Mutating a minibinder against an archaeal nucleotidyltransferase domain-containing protein

The target is a nucleotidyltransferase domain-containing protein from an archaeon.

Target sequence: MSEKIKEVILDTARKYNVEVEKIILFGSRAKGDHKKGSDWDIMVVTKNEIRNEDEDKFWMEIDKKLVELGIIPELIVVPKEIFEKHKRPAYVFYYAEKEGTVLYQD

Starting binder: MRERLRRKAEESVELVREARDDPAAYDRFDRVVVQVFELVGEDPDDPIVKVLFYAQADVLRRPDPAELDRIAEELERKLRRVLRR

Predicted starting complex, target first:
């Protein structure tokens, strides 16, 4: 499943000309304490902001394709600049990095 | 403690809406997220905290007013669900 998730995201990123820095699986699926039917918490760190109408399309296409794979995705798409600036306690980015599994790193 | 969490949850939704025309609301929203995090014993897996973390990630992108309205509506809906008895 993790390889398929990576492929969906990277293929969609190429379609929308989005540069992906990192893909992180986090939450219960990454920690191995998930229940059946648990959401898949996925963080996509982009190299640059996606600053136009394509941002929603990028997000929605990934969501749709992952649902077609039979999972319930919960997506965070965030620019590297915001991720690194807010990678500290009481922010989701800190816990995603600390507890997550890196599916892709450019 | 439950009542304090509910009041903080309501405050978080109001602050997302206020961010439409008050930039100071962004910092206040972040402070409410920290306060809730502390109230639940700093548990990043707490259901209320998870809802707030996802909303925070969206708010950090500084969305336009229409998107802030959608974020506030979703945040309110999710918070009502996780605060249900």
């Amino acid at each position: 499943m993790s390889e398929k998730i990576k492929e969906v995201i990277l293929d969609t990123a190429r379609k929308y000309n989005v540069e992906v820095e990192k893909i992180i699986l986090f939450g219960s699926r990454a920690k191995g304490d998930h229940k059946k039917g648990s959401d898949w918490d996925i963080m996509v760190v982009t190299k640059n902001e996606i600053r136009n109408e394509d941002e929603d399309k990028f997000w929605m296409e990934i969501d749709k394709k992952l649902v077609e794979l039979g999972i319930i995705p919960e997506l965070i798409v965030v620019p590297k600049e915001i991720f690194e600036k807010h990678k500290r306690p009481a922010y989701v980015f800190y816990y995603a990095e600390k507890e997550g599994t890196v599916l892709y790193q450019d | 403690m439950r009542e304090r969490l509910r009041r903080k949850a309501e405050e978080s939704v109001e602050l997302v809406r206020e961010a439409r025309d008050d930039p100071a609301a962004y910092d206040r929203f972040d402070r409410v997220v920290v306060q809730v995090f502390e109230l639940v014993g700093e548990d990043p897996d707490d259901p209320i905290v998870k809802v707030l973390f996802y909303a925070q990630a969206d708010v950090l992108r500084r969305p336009d007013p229409a998107e802030l309205d959608r974020i506030a509506e979703e945040l309110e809906r999710k918070l009502r669900r996780v605060l249900r008895r």

Every structure here is predicted, and every binding outcome is computed from those structures rather than measured.

Round 1 makes the mutation F53V in the starting binder, our first working design. Phe53, on binder helix 3, rests against the target's Ala90, Tyr91, Val92 and Tyr95. The mutant is predicted to bind far less avidly. Valine keeps only Ala90 and Tyr95, and the binder shifts, losing its Asp45 salt bridge to target Lys31. Valine is probably too short for this site.

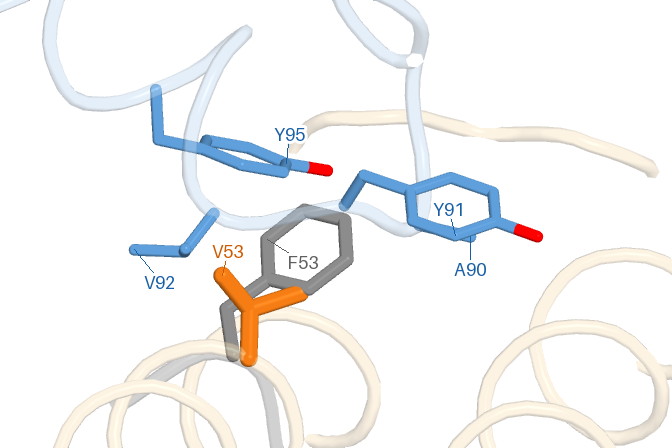
F53V by target Ala90, Tyr91, Val92 and Tyr95 (blue), with the old side chain gray, the new one orange and the old binder overlaid on the new pose. Each close-up shows one of several predicted models, with close polar atoms joined by dashes; the discussion ignores those that don't recur across predictions.

Round 2 tries V34A on helix 2, where valine grazes target Ala90. Owing to this mutation, the modelled complex strengthens, and V34A is kept. Alanine also just brushes Ala90, while binder Arg61 gains packing against target Pro79 and Ile82. The smaller residue may let the helices settle differently.

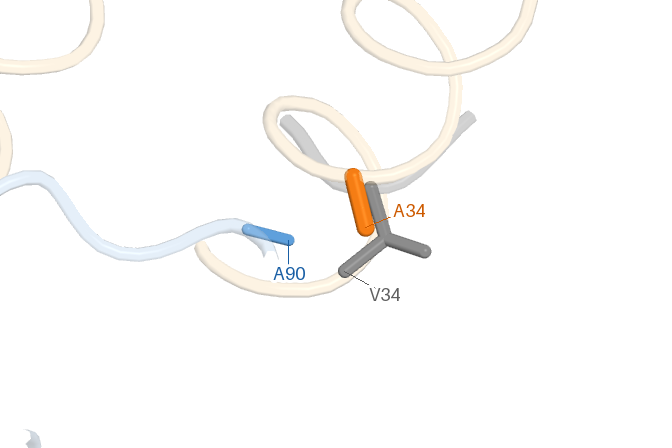
V34A beside target Ala90.

Round 3 tests F53Y, at the ring lying on target Ala90, Tyr91, Val92 and Tyr95. The mutation seems to hurt predicted binding badly. Tyrosine loses Ala90, and binder Phe37 leaves target Tyr95. The added hydroxyl may be hard to accommodate in this largely nonpolar patch.

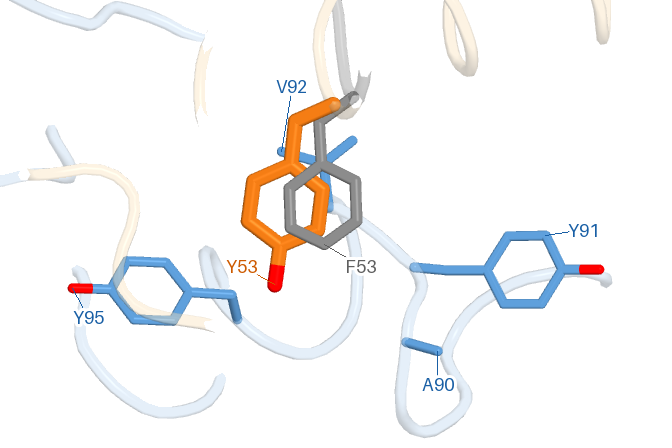
F53Y with target Ala90, Tyr91, Val92 and Tyr95.

For round 4, consider L60F on helix 3, where leucine nestles among target Ile82, His86, Tyr91 and Phe93. Relative to the working design, predicted affinity is sharply lowered. Phenylalanine touches the same residues, but binder Ala57 loses target Phe93 and binder Arg61 loses Ile82. The bulkier ring probably props the surfaces apart.

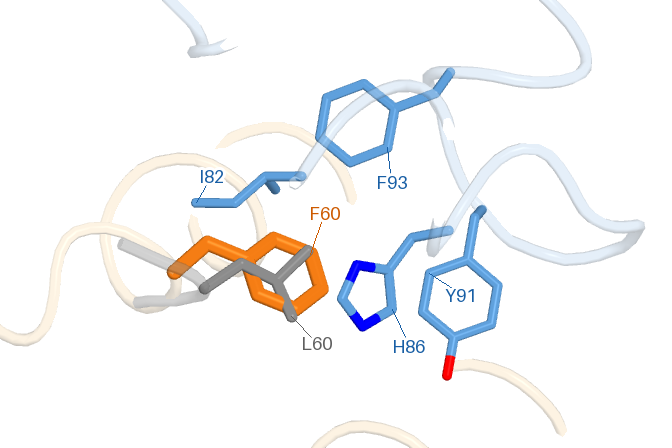
L60F among target Ile82, His86, Tyr91 and Phe93.

Round 5 combines F37L, F53R, Y54F and D58E. Both phenylalanines touch target Ala90 and Tyr95, while Asp58 has no lasting partner. Binder Tyr54 lies against target Phe26, Glu74 and Ile76, hydrogen bonding to Asp41 and the Glu74 backbone. This mutant is expected to bind far less avidly than the working design. It cannot be placed reliably on the target. Burying arginine or removing the tyrosine hydroxyl could be responsible, but the effects are inseparable.

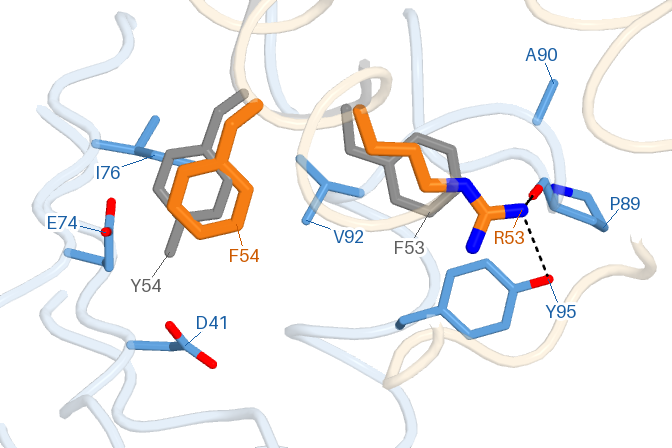
Y54F and F53R with target Asp41, Glu74, Ile76, Ala90, Val92 and Tyr95.

Round 6 makes L60R, in the pocket formed by target Ile82, His86, Tyr91 and Phe93. With this mutation, the predicted complex weakens greatly. No dependable binding arrangement emerges, probably because the pocket cannot compensate a charged group for the water it loses.

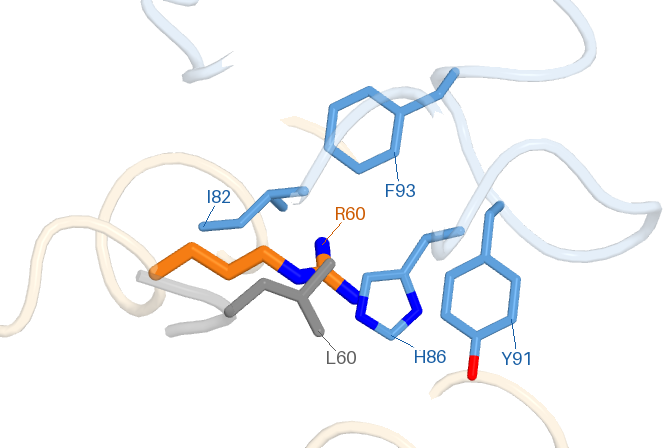
L60R with target Ile82, His86, Tyr91 and Phe93.

Round 7 brings P44A, K50E, L60A and R62Y. In the binder's loops, Pro44 touches target Tyr95 and Arg62 has no regular contact. On helix 3, Lys50 forms a salt bridge with target Asp41, and Leu60 fills its pocket. The set appears to harm computed binding severely, leaving the docking uncertain. Charge repulsion at Asp41 and an underfilled pocket are both plausible causes.

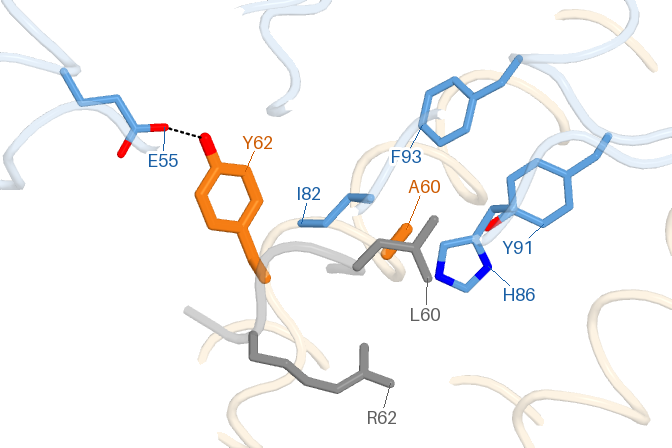
L60A and R62Y with target Glu55, Ile82, His86, Tyr91 and Phe93.

In round 8, consider K50H, Q56E, L60Q and R61Y, all on helix 3. The original residues meet target Asp41, Tyr91, the Ile82 pocket and Glu55, respectively. Expected affinity falls far below that of the working design, and the binder finds no convincing position. Removing salt bridges while making the pocket residue polar may be too costly.

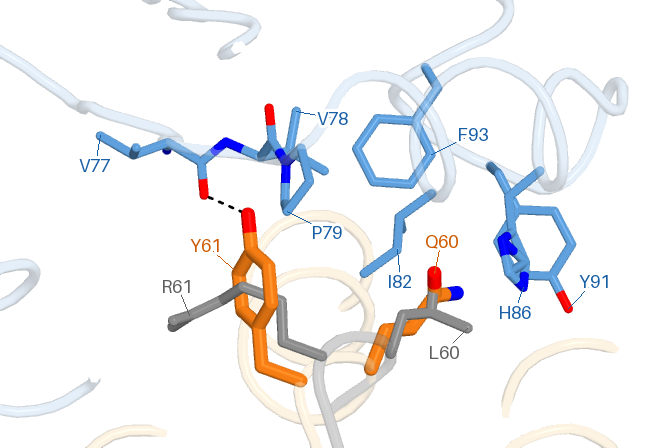
R61Y and L60Q near target Pro79, Ile82, His86, Tyr91 and Phe93.

Round 9 joins V33W, F37R, D45Y and Y54V. Binder Val33 skims target Ala90, Phe37 covers Ala90 and Tyr95, Asp45 pairs with Lys31, and Tyr54 bonds to Asp41. The mutant should, by prediction, bind much less avidly. Its placement is unresolved, so contacts cannot identify the cause.

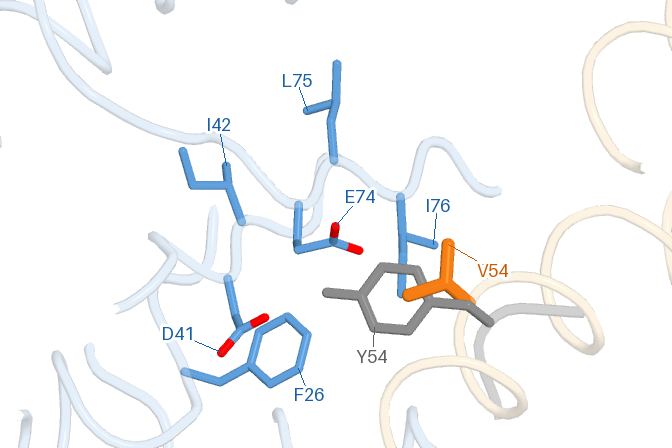
Y54V with target Phe26, Asp41, Glu74 and Ile76.

Round 10 applies K50R, F53R, Y54Q and R62H. Lys50 and Tyr54 share target Asp41, Phe53 occupies the patch around target Val92, and Arg62 lacks a stable partner. Owing to these mutations, the modelled complex weakens drastically and has no trustworthy geometry. Replacing both aromatic rings with polar groups may strip away essential packing.

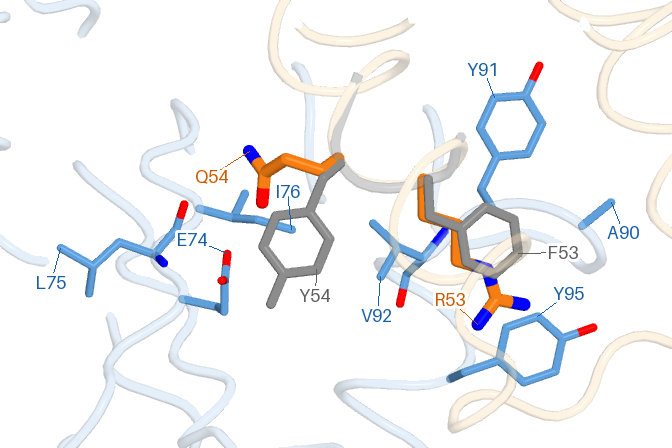
Y54Q and F53R, overlaid on the earlier design's pose, with target Glu74, Ile76, Ala90, Tyr91, Val92 and Tyr95.

Round 11 groups A34V, K50Y, A57G and L60V. Ala34 brushes target Ala90, Lys50 pairs with target Asp41, Ala57 touches target Ile76 and Phe93, and Leu60 sits in its pocket. The combination seems very damaging to predicted binding. No clear bound orientation remains. Losing the salt bridge or loosening the helix with glycine could contribute, though neither is isolated.

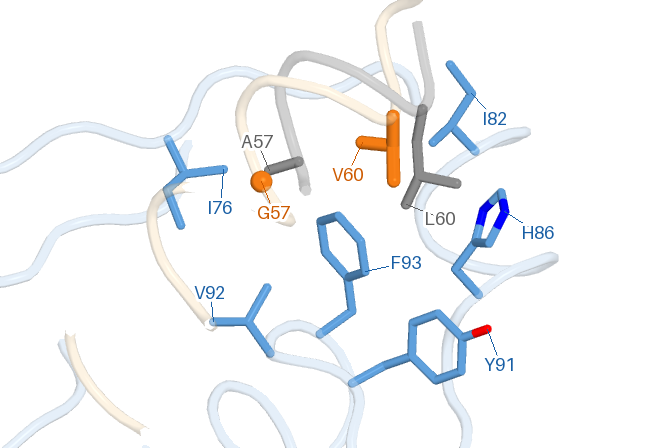
L60V and A57G with target Ile76, Ile82, His86, Tyr91 and Phe93.

For round 12, take Q56V, where glutamine leans on target Tyr91. Predicted affinity is greatly lowered. Valine still touches Tyr91, and binder Arg61 loses target Ile82. These modest contact changes do not explain so large a drop.

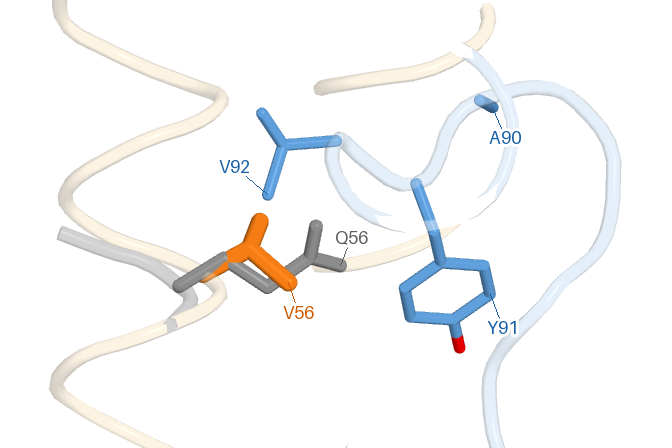
Q56V beside target Ala90, Tyr91 and Val92.

Round 13 tests Y54E, replacing the tyrosine that spans target Phe26, Glu74 and Ile76 and bonds to Asp41. The mutant is predicted to bind less avidly than the working design, which still carries only V34A. The tyrosine's contacts vanish, and binder Ala57 loses Ile76. The new glutamate sits near target Glu74, probably adding repulsion to the lost packing.

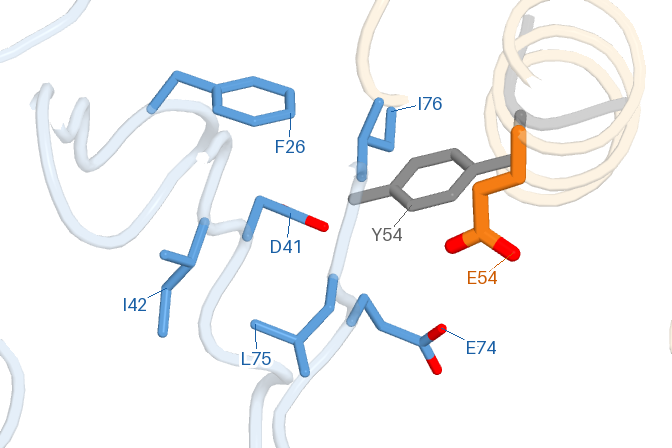
Y54E with target Phe26, Asp41, Glu74 and Ile76.

Round 14 combines D30N, F37L and E67S. On helix 2, Asp30 touches and hydrogen bonds to target Tyr91, and Phe37 covers target Ala90 and Tyr95. Glu67, on helix 4, lies near target Glu55. With these mutations the predicted complex strengthens, and all three join the working design. Asn30 and Leu37 preserve the old contacts, while Ser67 has no steady partner. Binder Gln56 gains hydrogen bonds to the target backbone at Ala90 and Val92, and Asp45 reaches target Gly27, though some packing is lost elsewhere. The new bonds and relief of repulsion at Glu55 may both help, but no single mutation can be credited.

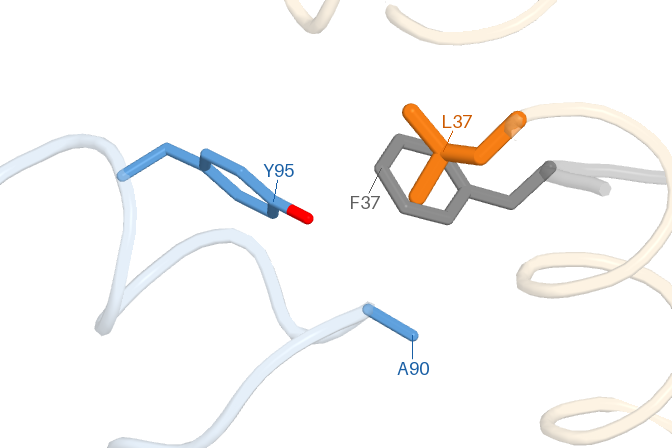
F37L against target Ala90 and Tyr95.

Round 15 introduces I48V and F53L on helix 3, with L83F and R84A on helix 4. Only Phe53 consistently touches the target, now at Val92 and Tyr95. The set seems to help computed binding and is carried forward. Leu53 adds target Tyr91, while the other three still make no lasting contact. Binder Arg61 gains a hydrogen bond to the backbone of target Val77, although some contacts go, including Gln56's bond to Val92. Leucine plausibly offers more reach than valine without tyrosine's hydroxyl, but its share of the gain is unknown.

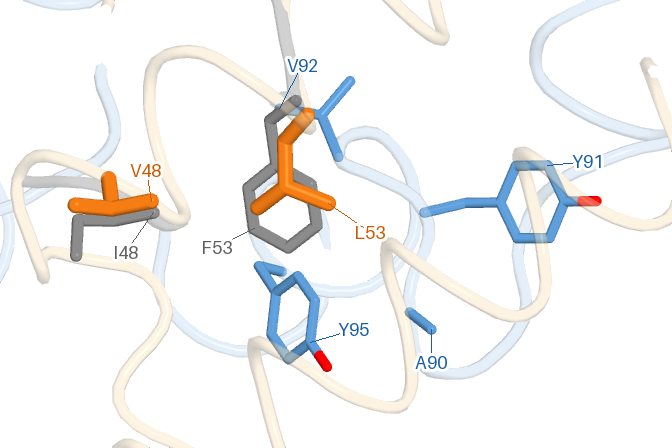
F53L and I48V with target Ala90, Tyr91, Val92 and Tyr95.

In round 16, consider L60V alone, where leucine meets target Ile82, His86, Tyr91 and Phe93. Predicted affinity is neither appreciably raised nor lowered, so leucine stays. Valine gives up Tyr91 but holds the rest, suggesting that a smaller aliphatic group can satisfy this pocket.

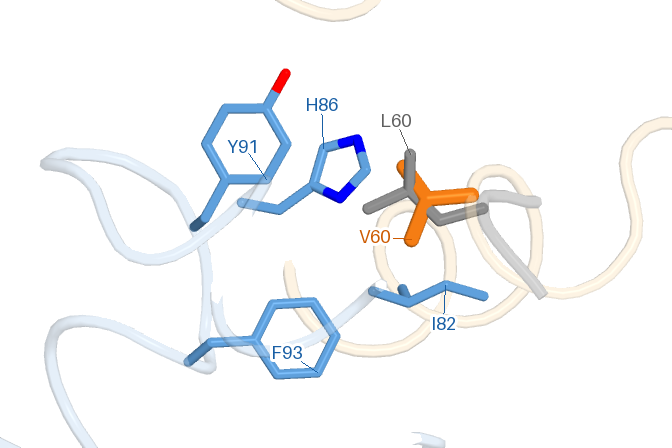
L60V among target Ile82, His86, Tyr91 and Phe93.

Round 17 makes L37K, at the leucine resting on target Ala90 and Tyr95. The mutant is expected to bind far less avidly than the working design. Lysine hydrogen bonds to target Tyr95 and the Pro89 backbone, but binder Asn30, Asp45 and Leu60 lose contacts with target Tyr91, Gly27 and Phe93, respectively. The new polar bonds apparently cannot replace nonpolar packing.

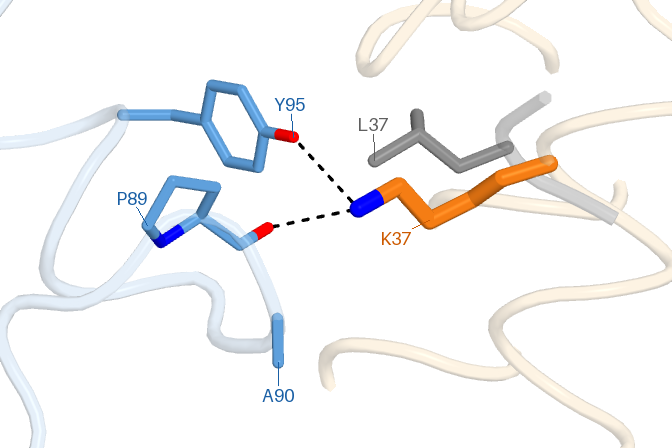
L37K with target Pro89, Ala90 and Tyr95.

The best design overall comes from round 15 and is predicted to bind far better than the start, with a confidently modelled interface. It carries D30N, V34A, F37L, I48V, F53L, E67S, L83F and R84A.

Final binder: MRERLRRKAEESVELVREARDDPAAYDRFNRVVAQVLELVGEDPDDPVVKVLLYAQADVLRRPDPASLDRIAEELERKLRRVFAR

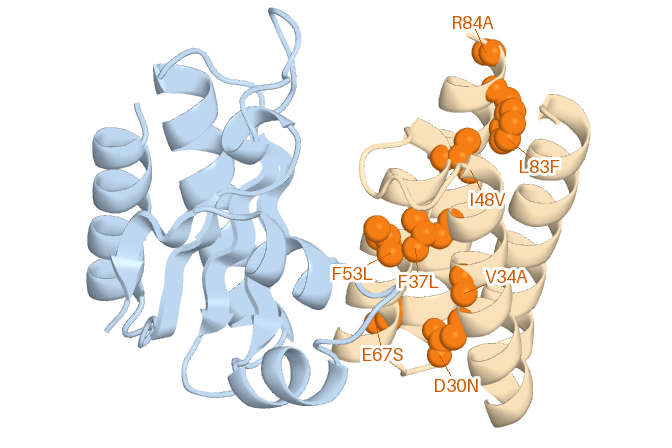
The final complex, with the target pale blue, the binder pale orange and side chains that differ from the start as orange spheres.

The predictions favor a binder whose helix 3, supported by helix 2, lays well-sized nonpolar side chains on the target surface from Ile82 to Tyr95. That means leucine or phenylalanine at binder positions 37 and 53, leucine or valine at 60, and a small alanine at 34. They also favor Tyr54 against target Phe26, Asp41, Glu74 and Ile76, and Gln56 beside target Tyr91. Around this core, the best model pairs binder Asp45 with target Lys31, Lys50 with Asp41, Arg61 with Glu55, and Arg62 with Glu55 and Asp56, although none of these salt bridges is tested alone.

The predictions disfavor positive charge at 37 or 60, glutamate at 54, valine at 53 or 56, tyrosine at 53 and phenylalanine at 60. They also argue against changing the charge or polarity of several central contacts at once.